The target was a YCII-related domain-containing protein from Pseudomonadota, possibly just one domain of the full protein. The binding site spanned part of a helix, neighboring strands and nearby loops.

Target sequence: MPWMVETYDKFDCAELRNRIRPAHLDYLEAHKGILLACGAKIDDEGKTASGGLYLLDLETREDAQSFIEQDPFYQEGLFARVFVTRWRKAYLNGFNTLNED

Starting nanobody (VHH): QVQLAESGGGLVQAGGSLRLSCAASGRPLSSYDMGWFRQAPGKERDFVAGIGSADGILYYADSVKGRFTITRDNYKNTLYLQMDSLKPEDTAVYYCKGLRNDIWTGDIETVWGQGTLVTVSS

The two are predicted to dock like this:
Amino acid sequence: MPWMVETYDKFDCAELRNRIRPAHLDYLEAHKGILLACGAKIDDEGKTASGGLYLLDLETREDAQSFIEQDPFYQEGLFARVFVTRWRKAYLNGFNTLNED
Amino acid sequence: QVQLAESGGGLVQAGGSLRLSCAASGRPLSSYDMGWFRQAPGKERDFVAGIGSADGILYYADSVKGRFTITRDNYKNTLYLQMDSLKPEDTAVYYCKGLRNDIWTGDIETVWGQGTLVTVSS
Repeated sequence: MPWMVETYDKFDCAELRNRIRPAHLDYLEAHKGILLACGAKIDDEGKTASGGLYLLDLETREDAQSFIEQDPFYQEGLFARVFVTRWRKAYLNGFNTLNED
Repeated sequence: QVQLAESGGGLVQAGGSLRLSCAASGRPLSSYDMGWFRQAPGKERDFVAGIGSADGILYYADSVKGRFTITRDNYKNTLYLQMDSLKPEDTAVYYCKGLRNDIWTGDIETVWGQGTLVTVSS
């Protein structure tokens, strides 16, 4: 049962984000088997990030919360806010997934 | 590269109001995380308020929350700070800041205005 995690960076933390980003990317790669989707929220020029969006194939809210708390971005204090919300797949990669449970 | 110019500072009585402006030129200010910082004499610059470029989320220092309002006008390419219920401890030079971070290259562009003085008398 999927979970959506939405994060918001603290203001004026671009240097911190850049410093931790390699570790963050390693963390994502190590967990790619549960990532239905993941990406940064960025401005219209495709440059400055304000946070992230994660769609996680995990069983419980607690599992999703634990996942984001282990992200190096979270561990290093980048996020001002984190929201974890139960999410139902309707379409994923262009495929109708409404009947997969 | 963006260029920033603040205006609207001055002398005001405690309890009064001022509105600061930060005019941007060269690039749309919507391409930058935009913020106000202030520096009292002999002190370091402190964050006051900000607005994120990607999602427009507003940020306020605890000391100004509920009294100050940050806004931007993309047509005039101008950032504003409405300061209400001013206190003597709000006395400072106020600076406008733009920050643009290229998440692909890691390049950071930081631009400051020259500042505008706000004096709040008791």

Nothing was tested in a lab: all structures and effects on binding are a model's predictions. Residues are numbered sequentially along each chain, not by an antibody scheme. Each round mutated the best design so far, called the parent.

Round 1 made N101->Q in the binder's CDR3, which was predicted to be harmless. The asparagine had rested against target A14 and hydrogen-bonded to target N18 and T48. Glutamine, one carbon longer, kept all this and added a hydrogen bond to the backbone of A14. That brought no clear benefit, so the parent stayed.

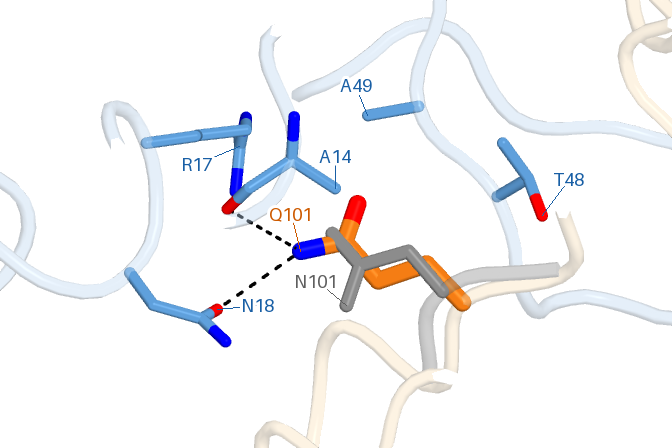
N101->Q near target A14, N18 and T48, with the old side chain in gray, the new one in orange and target residues in blue. These views use one predicted model apiece and draw its polar contacts as dashes; the description keeps to bonds found in a majority of the models.

In round 2, I57->V in CDR2 came with K97->D in CDR3, and the modelled interface deteriorated sharply. Binder I57 had leaned on target Y8, while binder K97 formed a salt bridge with target D12. The variant could not be placed reliably. Putting an acid opposite D12 is a plausible cause, though the smaller valine may have contributed.

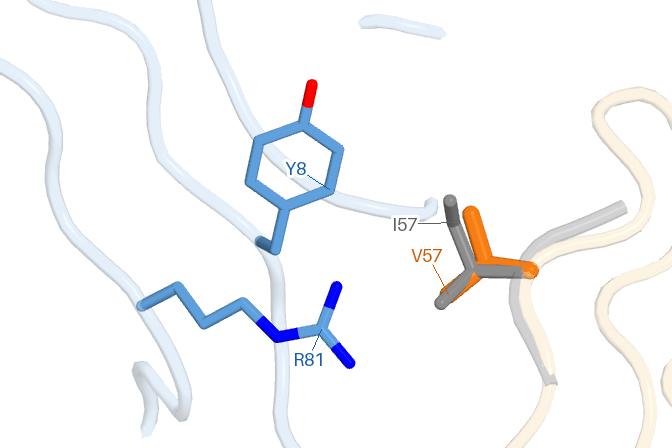
I57->V beside target Y8 and R81, with the variant laid onto the parent's pose.

Round 3 paired S53->E and Y59->M in CDR2 and was computed to be unfavorable. Binder S53 had only grazed target D43 and T48, whereas binder Y59 hydrogen-bonded to the backbone of target D9 and lay against F11. No dependable binding mode emerged. Methionine lacks tyrosine's ring and hydroxyl, and glutamate might repel D43, so either could be responsible.

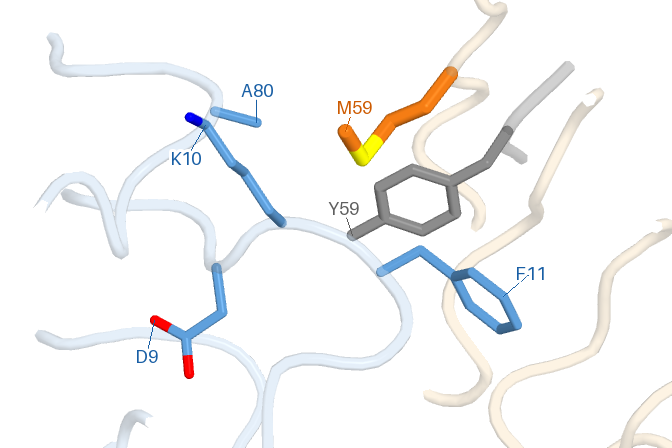
Y59->M beside target D9, K10 and F11.

With R27->H in CDR1, round 4 left predicted affinity about the same. A salt bridge to target E45 became a hydrogen bond, suggesting that a full positive charge was dispensable here. The mutation was not kept.

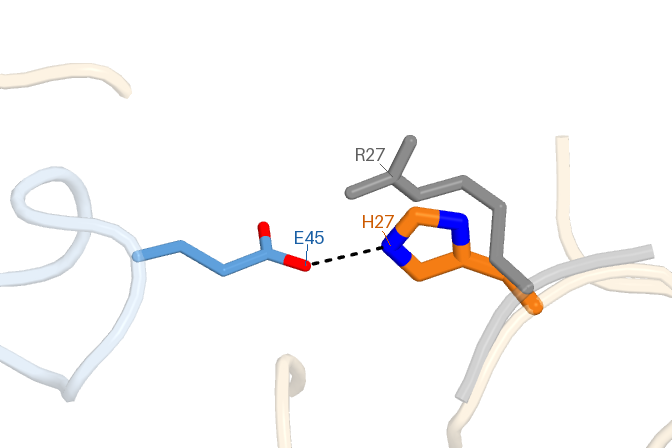
R27->H beside target E45.

Round 5 tried I57->P, and the modelled interaction got weaker. Isoleucine had supplied a nonpolar contact with target Y8, but with proline the binder's position became uncertain. Proline constrains the backbone and lacks an amide hydrogen, so it may have distorted this stretch of CDR2.

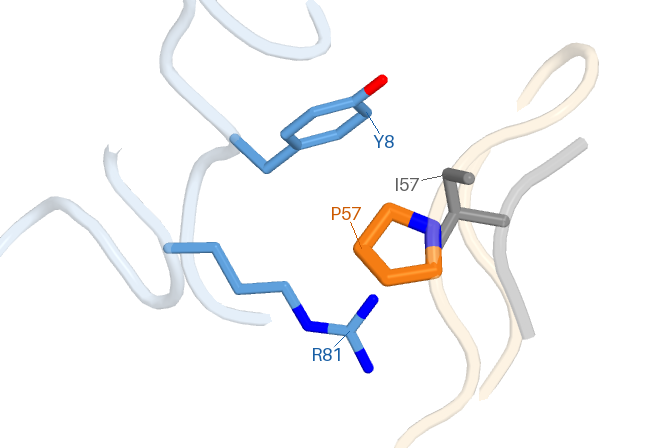
I57->P near target Y8 and R81.

Round 6 combined R27->Y with N101->L and was predicted to be very harmful. The parent's salt bridge to target E45 and hydrogen bonds to target N18 and T48 gave way to a complex too uncertain to interpret. Both positions had accepted polar replacements, and leucine's side chain cannot hydrogen-bond, but the bulky tyrosine could also have mattered.

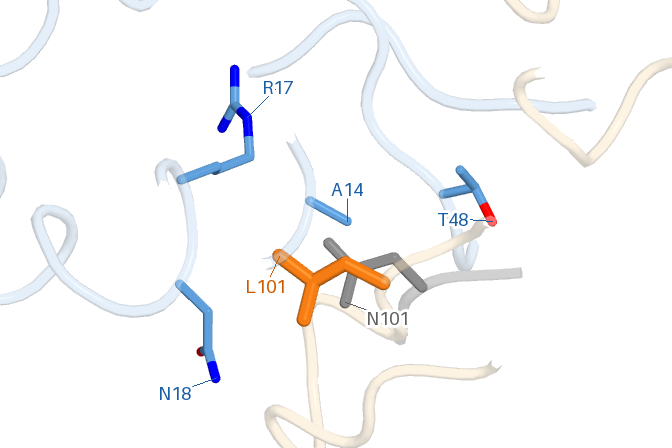
N101->L among target A14, R17, N18 and T48.

Predicted affinity was lower after Y59->K in round 7. The variant found no convincing fit. Lysine is a poor substitute for a ring that lies on target F11 while offering a hydroxyl to the backbone of target D9. Together with round 3, this suggests that tyrosine's dual character suited the loop.

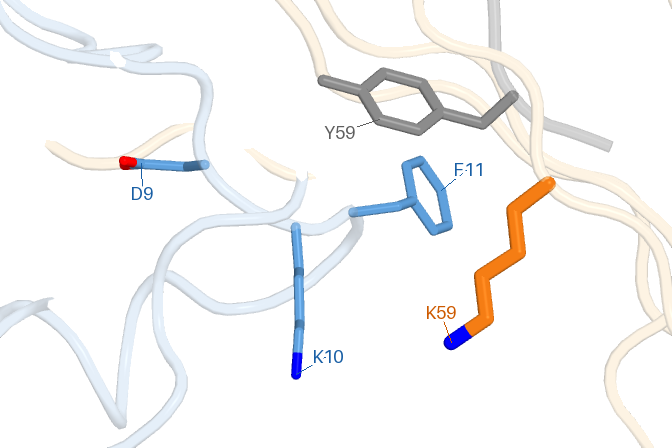
Y59->K next to target D9, K10 and F11.

Round 8 introduced D33->G in CDR1 with I57->F, and the modelled interface held about level. Glycine gave up most of the contact with target F11, while phenylalanine kept target Y8 and reached R81. Elsewhere, binder Y59 gained packing against target D9, but binder A54 lost target D43 and binder N101 lost its hydrogen bond to target N18. Gains and losses may have cancelled, and the parent was retained.

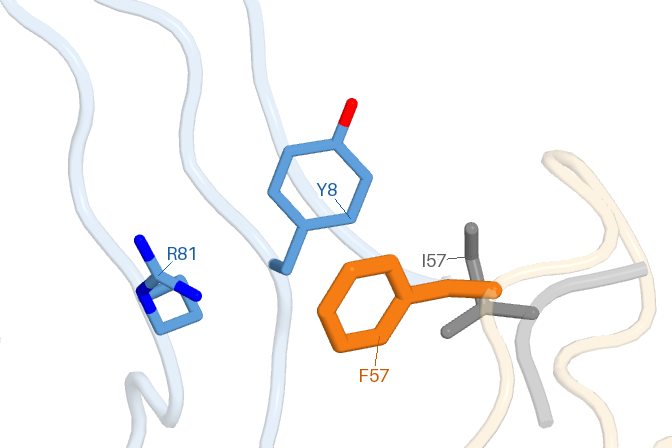
I57->F with target Y8 and R81.

In round 9, S31->I in CDR1 and D102->L in CDR3 made the modelled interaction much weaker. The serine had hydrogen-bonded to target E45, and the aspartate had formed a salt bridge with target K47. No trustworthy pose remained, perhaps because greasy side chains cannot satisfy these charged loop residues.

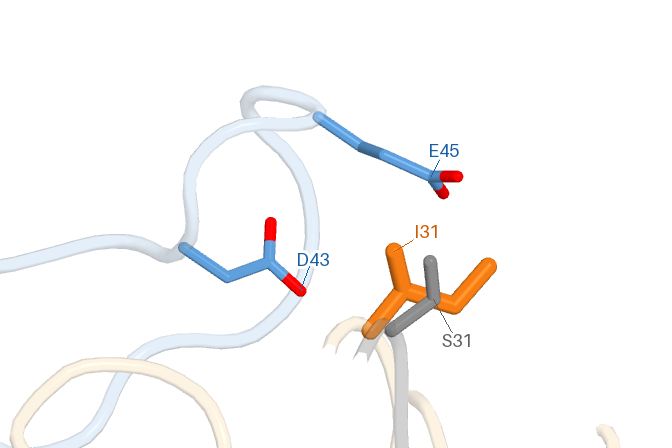
S31->I near target D43 and E45, with the variant superimposed on the parent's pose.

Round 10 joined D33->G to S53->R, a combination computed to be unfavorable. Arginine settled against target D43 and T48 and made a salt bridge with D43, while glycine again scarcely reached target F11. Binder S31 and D55 lost their hydrogen bonds to target E45 and S50, and binder A54 came away from target I42. The new salt bridge apparently could not offset these losses.

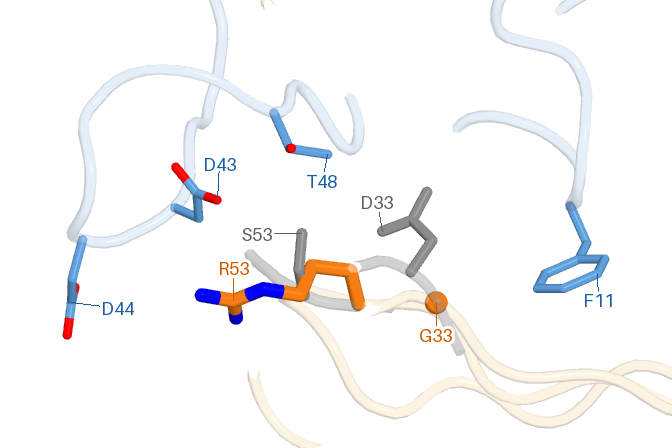
S53->R and D33->G with target F11, D43 and T48.

Round 11 brought G52->R in CDR2 together with N101->Q, and the modelled interface improved. Where glycine had merely brushed target F11, arginine lay against target F11 and S50, hydrogen-bonded to the backbone of D9 and K10, and formed a salt bridge with D9. Binder Q101 repeated its round 1 contacts. Since glutamine alone had been neutral, the arginine probably drove the gain by filling empty space with a long hydrogen-bond donor. Both mutations entered the parent.

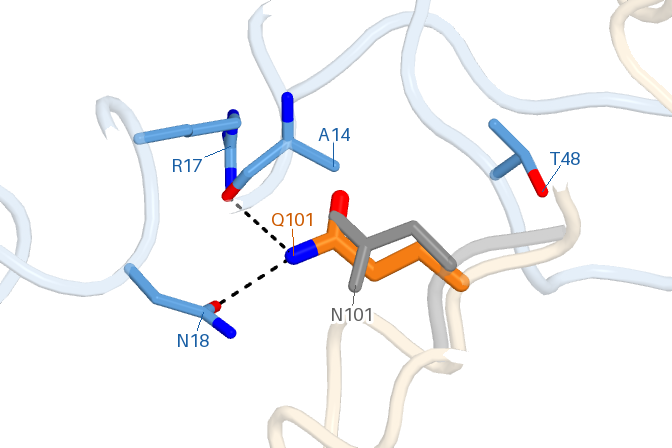
N101->Q amid target A14, R17, N18 and T48.

Y32->F in CDR1 and R100->S in CDR3, the mutations of round 12, were together predicted to be helpful. Neither aromatic residue at position 32 touched the target steadily. Serine gave up arginine's salt bridge to target E45 and only skimmed K47 and T48. Binder D102 also lost its salt bridge to target K47, and binder I103 its packing against target T48. The contacts do not explain this gain, but both mutations were carried forward.

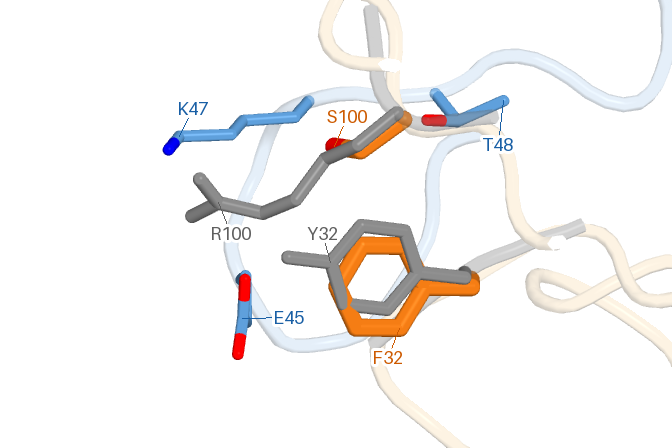
R100->S and Y32->F with target E45, K47 and T48.

Round 13 made D55->Q in CDR2, and predicted affinity was higher. Glutamine preserved the hydrogen bond to target S50 and added both packing and a hydrogen bond with target K41. Binder S31 and S53 gained packing against target E45 and D43, respectively, while binder I103 traded packing against target K47 for a backbone hydrogen bond to target R21. The longer, neutral amide seems to have fitted this strand surface better. This became the parent.

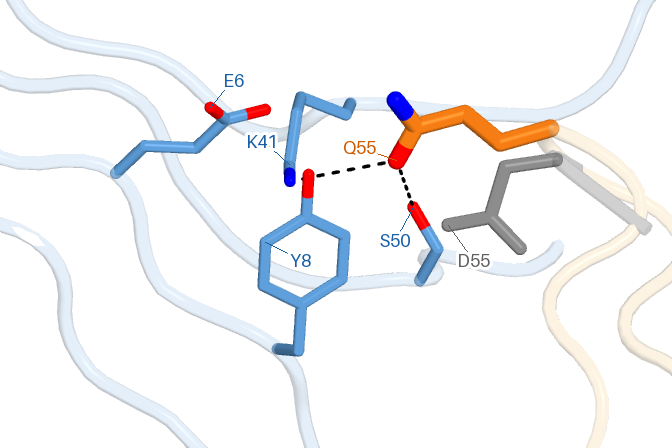
D55->Q beside target E6, Y8, K41 and S50.

Round 14 placed D33->Y and G35->Y in CDR1, and the modelled interface deteriorated severely. Binder D33 had rested on target F11, with binder G35 just within reach of it. The variant had no reliable placement, possibly because the large rings crowded the space that F11 occupied.

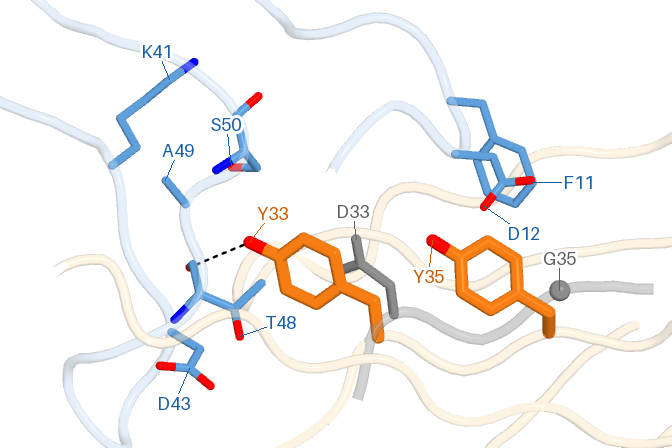
D33->Y and G35->Y with target residues including F11, D12, K41 and D43.

In round 15, G50->L and S53->N in CDR2 were computed to be strongly unfavorable. Binder G50 had lightly touched target F11, and binder S53 by now packed against and hydrogen-bonded to target D43. The variant's pose was too uncertain to read. Either larger side chain may have lacked room.

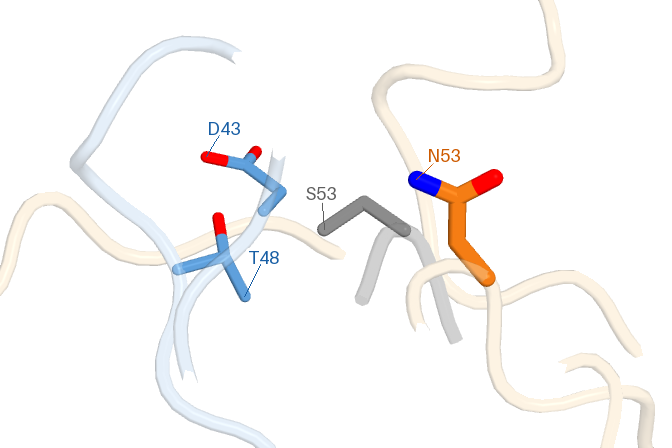
S53->N near target D43 and T48.

Round 16 tried I108->F in CDR3, and the modelled interaction got far weaker. Like isoleucine, phenylalanine sat against target A14 and E15, but contacts shifted elsewhere. Binder F37 gained target F11, and binder I103 gained a backbone hydrogen bond with target K47. Binder R52 exchanged a hydrogen bond to the backbone of target K10 for one to A49, and binder S53 lost its hold on target D43. The bigger ring may have nudged the whole binder out of its better fit.

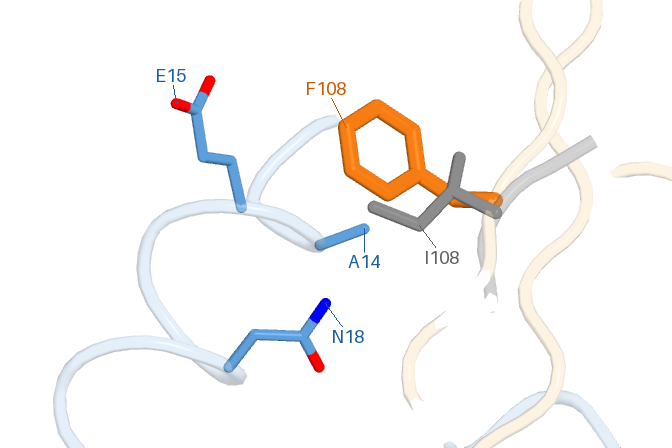
I108->F against target A14, E15 and N18.

The best design was the one from round 13, carrying G52->R, N101->Q, Y32->F, R100->S and D55->Q. Its interface was confidently modelled and computed to be far more favorable than the starting one.

Final sequence: QVQLAESGGGLVQAGGSLRLSCAASGRPLSSFDMGWFRQAPGKERDFVAGIRSAQGILYYADSVKGRFTITRDNYKNTLYLQMDSLKPEDTAVYYCKGLSQDIWTGDIETVWGQGTLVTVSS

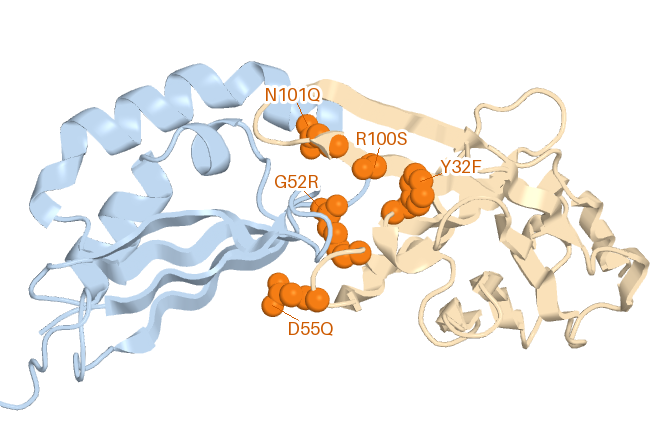
The whole final complex, with the target in pale blue, the binder in pale orange and side chains that differ from the start as orange spheres.

The predictions favor a binder that surrounds target F11 without crowding it. Binder D33, F47, R52 and Y59 did this, with the arginine and tyrosine also hydrogen-bonding to the adjacent target backbone, and binder K97 paired with target D12. Along the strands, they favor glutamine at binder position 55 for target K41 and S50, and a sizeable hydrophobic residue at 57 for target Y8. At the helix, either asparagine or glutamine served at 101, and isoleucine was much preferred to phenylalanine at 108.

The clearest things to avoid are proline at 57, lysine at 59 and phenylalanine at 108. Paired mutations also argue, less directly, against enlarging binder G35, G50 or S53, reversing the charge at 97, or putting greasy side chains opposite target E45, K47 and N18. Salt bridges alone were a poor guide, since one design gained a bridge and fell behind while another shed them and had higher predicted affinity.